The target was a GrpB family protein from Paenibacillus.

Target sequence: MEQVIISSYNAEWMQDYEHEQKKIRYSFEGLPVFLEHIGSTAVPGMDSKPTIDMMAGVEELSLVNEAVIERLAGIGYEYVHKPEFPERLFFRKGKWRAGTHHLHVYKFKGPHWINQLLFRDYLKSHEEVKQEYDRLKKKLQAAHTYDRVAYTEGKSDFIIQTIQQAREDKELIARLRSKGLIS

Starting minibinder sequence: MSPEEIKALRREEMDARFPRMKERYEQLNGGVPFSAAQAAALYNAMAAAIENDEDDDPSSDDTSDY

In silico complex, binder last:
């Protein structure tokens, strides 16, 4: 049985994202795209799976055509069909069972795009909440070492609650708006 | 307990949890209710994690990477 893995925060994760986002941006040539580092590897000091999560915001998902998909494949990002999540395109980079990067494609300023930024930035500005999430993940890893579904499900209430709190944080909302990242 | 018995127990636990897991995924998907096809696809992704003797990462990790 494969274990749920949590690694200590690695400061090189942000640099890894910066190198990858340049290649991904080039793969979207001719299509306006907005790239963000997301997930726990985007939060300084957060222990996490060592998988770099990134999101690309586009005007419409249908604009990501075969040419974009082929260019992404050319830099190692394989398209993975996820019929359960039709408002997201998913790409994975890395060898079989050694995947290192996930690219999530959402509608720019759509609900998934906004939720990712709210969660990320709320954790970055609320140290106690960040530490609570870190403890929760370690508790869930210990309880569900060989059950990735139960591990993932156990995080969902925290994520939903945190996003709800972030929506009420007027300073956070104002910062995201000033950057042109949300409406 | 045999490997088959372990998988059967995990399947029972998954079946008991699935309605609430579906609801939580809907909340993360902007509150949009799953269609029958989406619900079936989510269930199959969760079930595949149990059936894989190599413990593959299920697609549900995508929503947990907040």
């Amino acid at each position: 049985m494969e274990q749920v893995i949590i690694s200590s925060y690695n400061a090189e994760w942000m640099q890894d994202y910066e190198h990858e986002q340049k290649k991904i941006r080039y793969s979207f040539e001719g299509l306006p795209v907005f790239l963000e580092h997301i997930g726990s590897t985007a939060v300084p000091g957060m222990d996490s799976k060592p998988t770099i999560d990134m999101m690309a915001g586009v005007e419409e998902l249908s604009l990501v055509n075969e040419a974009v998909i082929e260019r992404l494949a050319g830099i190692g990002y394989e398209y993975v069909h996820k019929p359960e999540f039709p408002e997201r395109l998913f790409f994975r980079k890395g060898k079989w069972r050694a995947g290192t990067h996930h690219l999530h494609v959402y509608k720019f300023k759509g609900p998934h795009w906004i939720n990712q930024l709210l969660f990320r930035d709320y954790l970055k500005s609320h140290e106690e909440v960040k530490q609570e999430y870190d403890r929760l993940k370690k508790k869930l890893q210990a309880a569900h070492t060989y059950d990735r579904v139960a591990y993932t499900e156990g995080k969902s209430d925290f994520i939903i609650q945190t996003i709800q709190q972030a929506r009420e944080d007027k300073e956070l909302i104002a910062r995201l708006r000033s950057k042109g990242l949300i409406s | 307990m045999s490997p088959e018995e372990i998988k059967a127990l995990r399947r029972e636990e998954m079946d008991a949890r699935f309605p609430r897991m579906k609801e939580r995924y809907e909340q993360l998907n902007g509150g949009v209710p799953f269609s029958a096809a989406q619900a079936a696809a989510l269930y199959n992704a969760m079930a595949a994690a149990i059936e894989n003797d190599e413990d593959d990462d299920p697609s549900s990790d995508d929503t947990s990477d907040y």

Every structure and outcome here was predicted by computation, and none was measured in an experiment.

## Variant 1: L28F/D62F

We begin with two mutations in the binder. Leu28, in helix 1, rested against the target's Ile160, and Asp62, in a loop, formed a salt bridge with the target's Arg88. With phenylalanine at both positions, the variant ranked about level with the starting design, which remained the reference, meaning the best design so far.

The binder shifted, with Phe28 meeting the target's His112, Asn115 and Ile163, and Phe62 its Phe85. Helix 1 lost contacts with target Val149 and Ile160, so gains and losses may have cancelled.

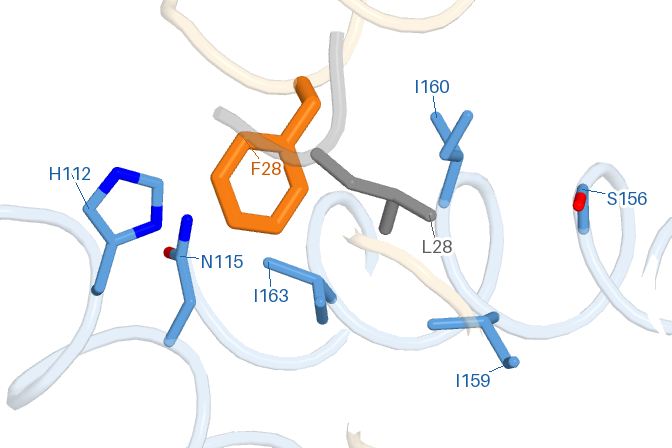
L28F is shown with the old side chain in gray, the new one in orange, and target residues including His112, Asn115, Ile160 and Ile163 in blue. Throughout, dashed lines are the polar contacts of just the one model drawn; only those that persist from model to model count as bonds in the text.

## Variant 2: A45L

Ala45, in the binder's helix 2, only grazed the target's Glu84. Leucine there ranked far worse. The binder could not be placed reliably, leaving no new contacts to interpret, though the larger side chain may have lacked room.

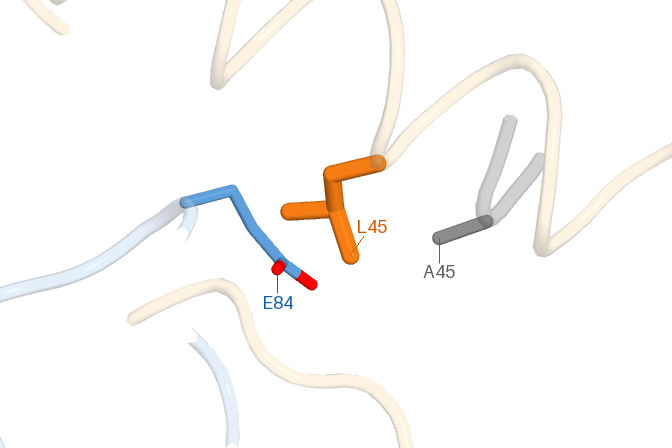
A45L is shown beside the target's Glu84.

## Variant 3: R10K

The binder's Arg10, in helix 1, had no consistent partner on the target. Exchanging it for lysine left the ranking essentially unchanged, and the reference stood. Lys10 reached the target's Met1 and hydrogen-bonded to the backbone of its Tyr146, but these contacts apparently added little.

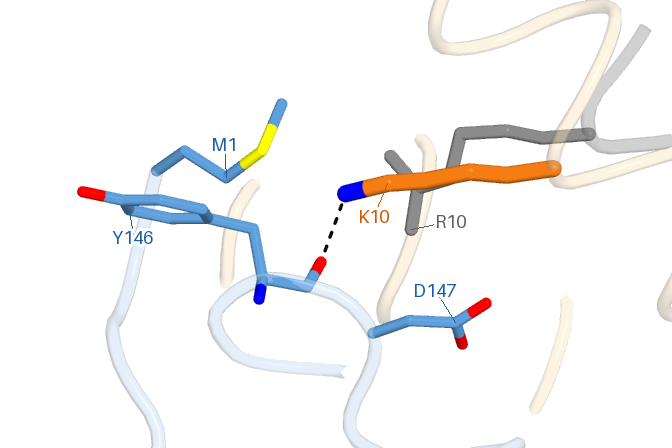
R10K appears with the target's Met1, Tyr146 and Asp147.

## Variant 4: F34M/D55E

Next, two binder loop residues changed together: Phe34, which lay against the target's Phe85, and Asp55, which brushed its Met1, Glu2 and Arg148. The pair ranked better and became the reference.

Neither new side chain held a steady contact in this model. Elsewhere, however, the binder's Tyr25 and Asn29 gained hydrogen bonds to the target's Glu87. The benefit may have been indirect, and it cannot be assigned to either mutation alone.

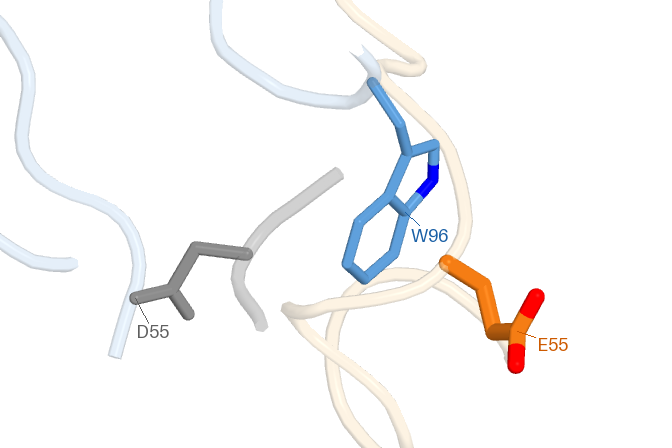
D55E is shown near the target's Trp96, with the old binder laid onto the new pose.

## Variant 5: D56F

In the same binder loop as Glu55, Asp56 formed a salt bridge with the target's Arg92. Replacing that charge with an aromatic ring ranked far better, and the mutation was carried forward.

Phe56 settled against the target's Val149, and the pose shifted. The binder's Arg17 now reached target Val149 and paired with Glu153, while binder Arg24 gave up a salt bridge to target Asp157 and hydrogen-bonded to Ser156. Binder Glu13 also no longer sat near the like charge of target Asp147. Covering a hydrophobic side chain and improving the charge pairing probably both helped.

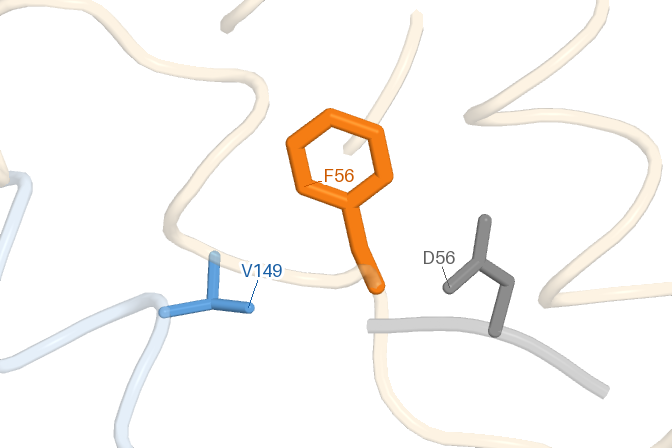
D56F is shown with the target's Val149, the old binder superimposed on the new pose.

## Variant 6: Y25V

Tyr25, in the binder's helix 1, leaned on the target's Phe85 and hydrogen-bonded to its Glu87. With valine, the design ranked far worse than the reference.

Val25 still touched Phe85, but the hydrogen bond was gone and the binder adopted a different pose. Tyrosine's reach and hydroxyl probably helped position the helix, and valine is also less suited to helices.

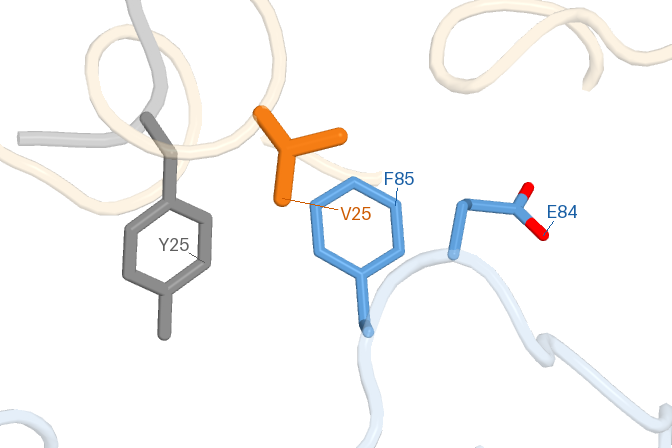
Y25V appears with the target's Glu84 and Phe85, the old binder laid onto the new pose.

## Variant 7: D61Q

The binder's loop residue Asp61 made only glancing contact with the target's Thr152. Glutamine ranked worse and was not kept.

Gln61 lay against Thr152 and hydrogen-bonded to the target's Glu153, which lost its salt bridges to the binder's Arg17 and Arg20. A neutral partner may have displaced more useful charged ones.

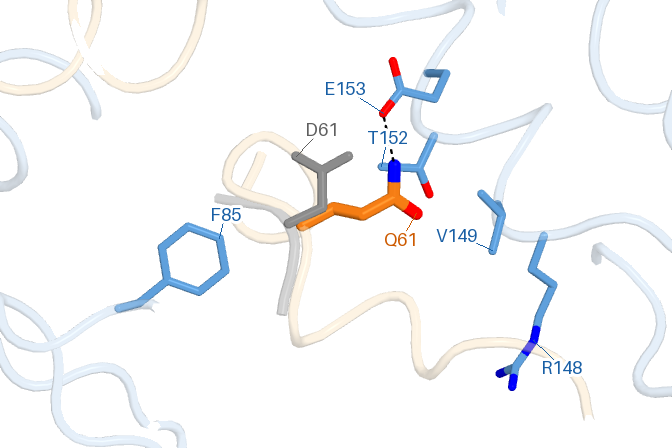
D61Q is shown among target residues including Val149, Thr152 and Glu153.

## Variant 8: R17L/L42Y

This variant altered both binder helices. Arg17, in helix 1, lay along the target's Val149 and formed a salt bridge with its Glu153, while Leu42, in helix 2, touched its Glu84. The combination ranked far worse.

Leu17 still touched Glu153 but could not pair with its charge, and the binder's Arg20 lost its bridge too. Tyr42 stayed against Glu84. The lost charge pairing, the bulkier tyrosine or both could have been responsible.

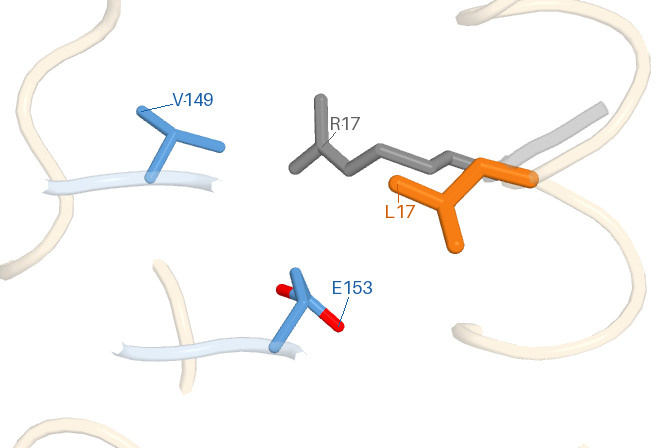
R17L is shown with the target's Val149 and Glu153.

## Variant 9: R17G

Here the binder's Arg17 changed alone, losing the whole side chain that met the target's Val149 and Glu153. The result ranked far worse than the reference.

Gly17 made no lasting contact, binder Arg20 lost its bridge to Glu153, and binder Arg24 lost its hydrogen bond to target Ser156. Glycine is flexible and may have loosened helix 1, so the missing charge need not have been the cause.

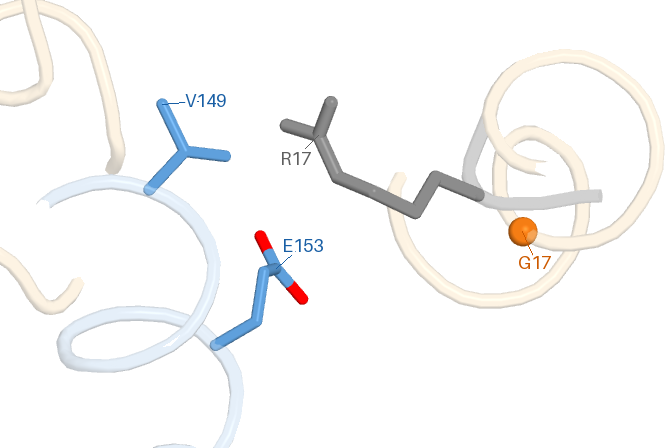
R17G appears beside the target's Val149 and Glu153.

## Variant 10: R24M

Further along that binder helix, Arg24 formed a salt bridge with the target's Glu153, hydrogen-bonded to its Ser156 and rested on its Ile160. Methionine, long but uncharged, ranked far worse.

Met24 retained only contact with Ser156. The pose shifted, and the binder's Asp57 and Ser59 lost their links to the target's Lys82. Arginine probably suited this spot because its charged tip and hydrocarbon stem served polar and nonpolar neighbors at once.

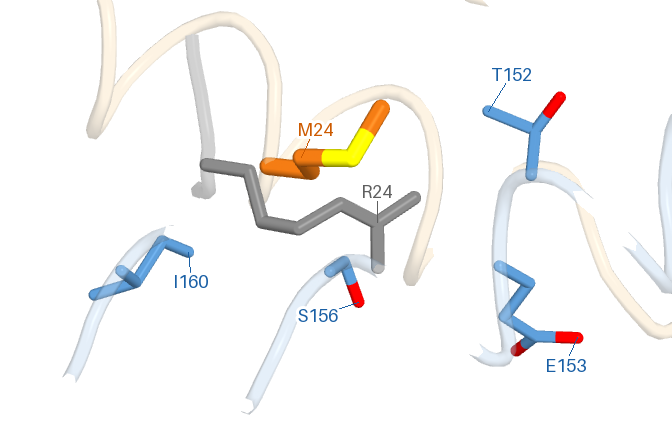
R24M is shown with the target's Thr152, Glu153, Ser156 and Ile160.

## Variant 11: D65G

Near the binder's C-terminus, Asp65 paired with the target's Arg88, touched its His104 and hydrogen-bonded to its Tyr106 and, through the backbone, Gln116. Removing the side chain made little difference to the ranking, and the reference kept aspartate.

Gly65 formed a backbone hydrogen bond with the target's Gly39, while binder Ser64 took up the link to Gln116 and binder Thr63 met target Ile159. The tail may have adjusted enough to compensate.

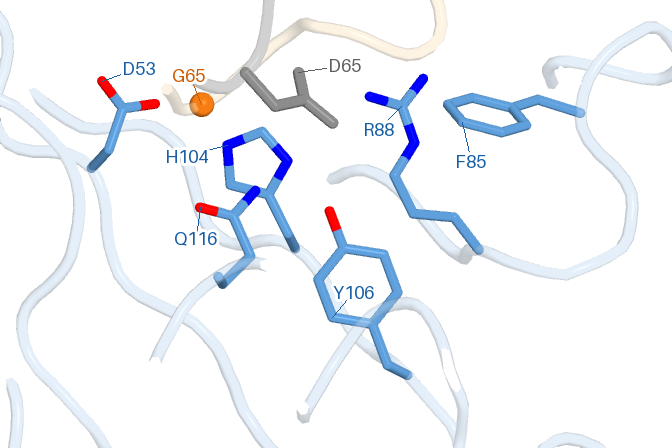
D65G is shown among target residues including Arg88, His104, Tyr106 and Gln116.

## Variant 12: Q38F

Gln38, in the binder's helix 2, sat against the target's Glu84 and Pro86 and hydrogen-bonded to the Glu84 backbone. The phenylalanine variant ranked far worse, and no dependable arrangement of the complex emerged. A bulky ring that cannot donate that hydrogen bond plausibly fitted this target loop poorly.

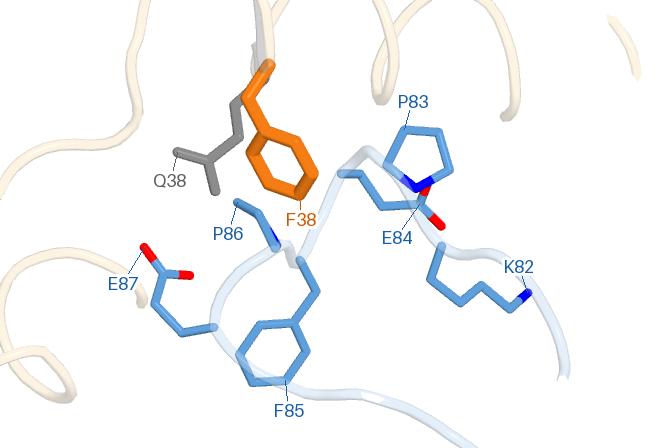
Q38F is shown along the target's loop from Lys82 to Glu87, with the variant laid onto the earlier design's pose.

## Variant 13: T63Y

Back in the binder's tail, Thr63 touched the target's Ser156. Enlarging it to tyrosine ranked worse.

Tyr63 reached the target's Thr152 as well as Ser156, but the salt bridge between binder Arg20 and target Glu153 disappeared. The ring may have disturbed the neighboring charge pairing at a cost greater than its added contact was worth.

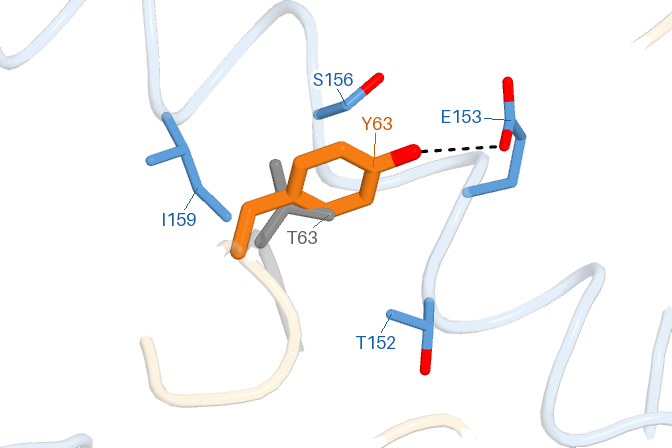
T63Y appears with the target's Thr152, Glu153, Ser156 and Ile159.

## Variant 14: D62P

In the current reference, the binder's loop residue Asp62 lay against the target's Phe85. Proline ranked better, making this variant the new reference.

Pro62 touched the same ring, and binder Arg24 lost its hydrogen bond to target Ser156, so the contacts alone did not explain the gain. Proline may have steadied the loop while offering Phe85 a nonpolar surface. Phenylalanine here had brought no net gain, though it came with L28F and in an earlier design.

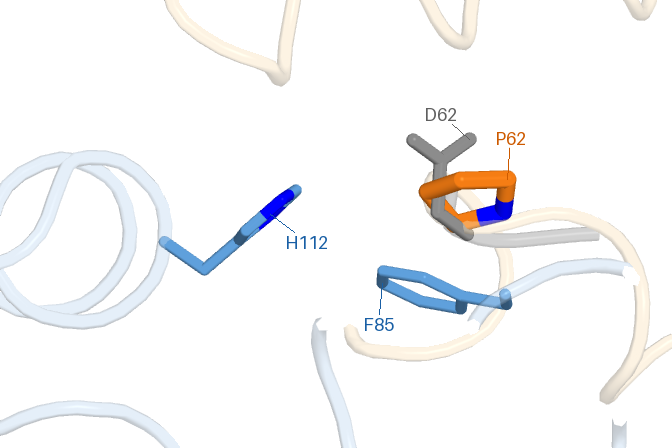
D62P is shown with the target's Phe85 and His112.

## Variant 15: R17N

The binder's Arg17, still touching the target's Val149 and paired with its Glu153, now became asparagine. The variant ranked on a par with the reference and was not adopted.

Asn17 had no stable target partner, while binder Arg24 regained its hydrogen bond to target Ser156 and other contacts rearranged. The salt bridge from position 17 thus seemed dispensable, at least with Pro62 present. The contacts did not settle why asparagine was tolerated when glycine had not been.

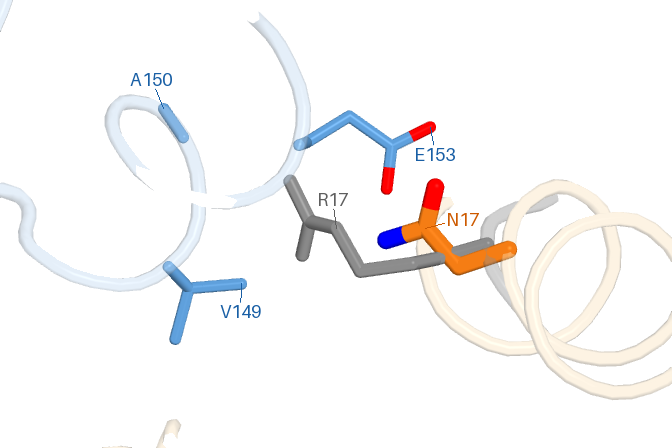
R17N appears beside the target's Val149, Ala150 and Glu153.

## Variant 16: E55Q

The binder's loop residue Glu55 formed salt bridges with the target's Arg97 and Arg148, but also sat near its negatively charged Asp147. Neutral glutamine ranked about the same, leaving the reference in place.

Gln55 hydrogen-bonded to the backbone of the target's Tyr146 and Arg148. Losing attraction and repulsion together may have left the balance unchanged.

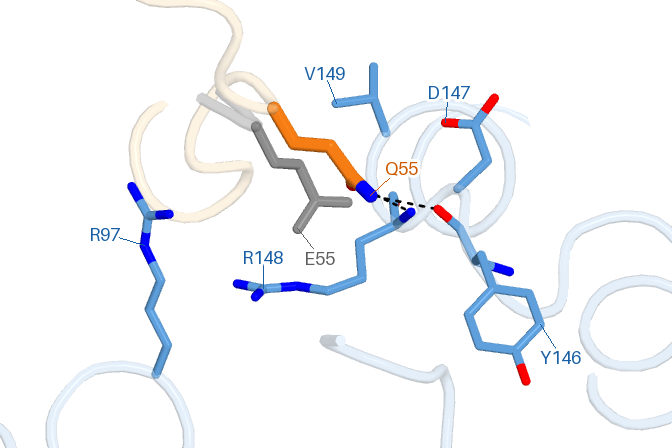
E55Q is shown with target residues including Arg97, Tyr146, Asp147 and Arg148.

## What this target wants from a binder

The best design overall was variant 14, which carried F34M/D55E/D56F/D62P and ranked far better than the start.

Final sequence: MSPEEIKALRREEMDARFPRMKERYEQLNGGVPMSAAQAAALYNAMAAAIENDEEFDPSSDPTSDY

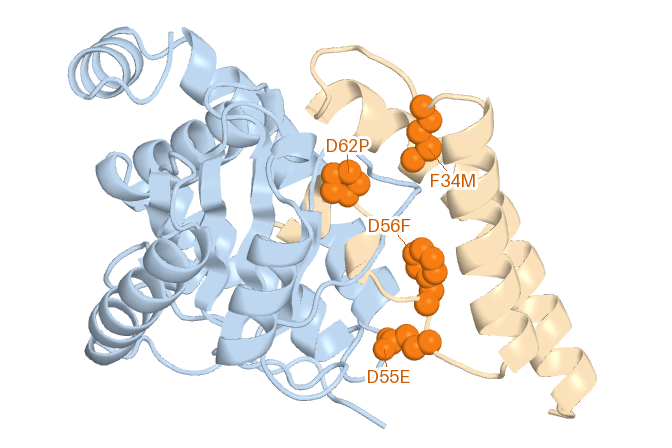
The whole final complex is shown with the target in pale blue, the binder in pale orange and the side chains that differ from the start as orange spheres.

In the binder's helices, the predictions favored side chains that combined polar bonds with close packing: Arg24 against the target's Glu153, Ser156 and Ile160, Tyr25 against its Phe85 and Glu87, and Gln38 against its Glu84 and Pro86. A positive charge at binder position 20 also looked useful, since several variants that ranked worse lost its bridge to Glu153, although Arg20 itself was never mutated.

In the binder's loops, the predictions favored phenylalanine at 56 against the target's Val149 and proline at 62 against its Phe85. Binder Tyr66 sat among the target's Phe119, Ile159 and Ile163 in both the starting and final designs, but its importance went untested. Some salt bridges appeared replaceable, as the binder tolerated asparagine at 17, glutamine at 55 and glycine at 65.

For stronger predicted binding, the changes to avoid in the binder were added bulk at 38, 45 or 63, glycine at 17, glutamine at 61, and purely nonpolar replacements for Arg24 or Tyr25.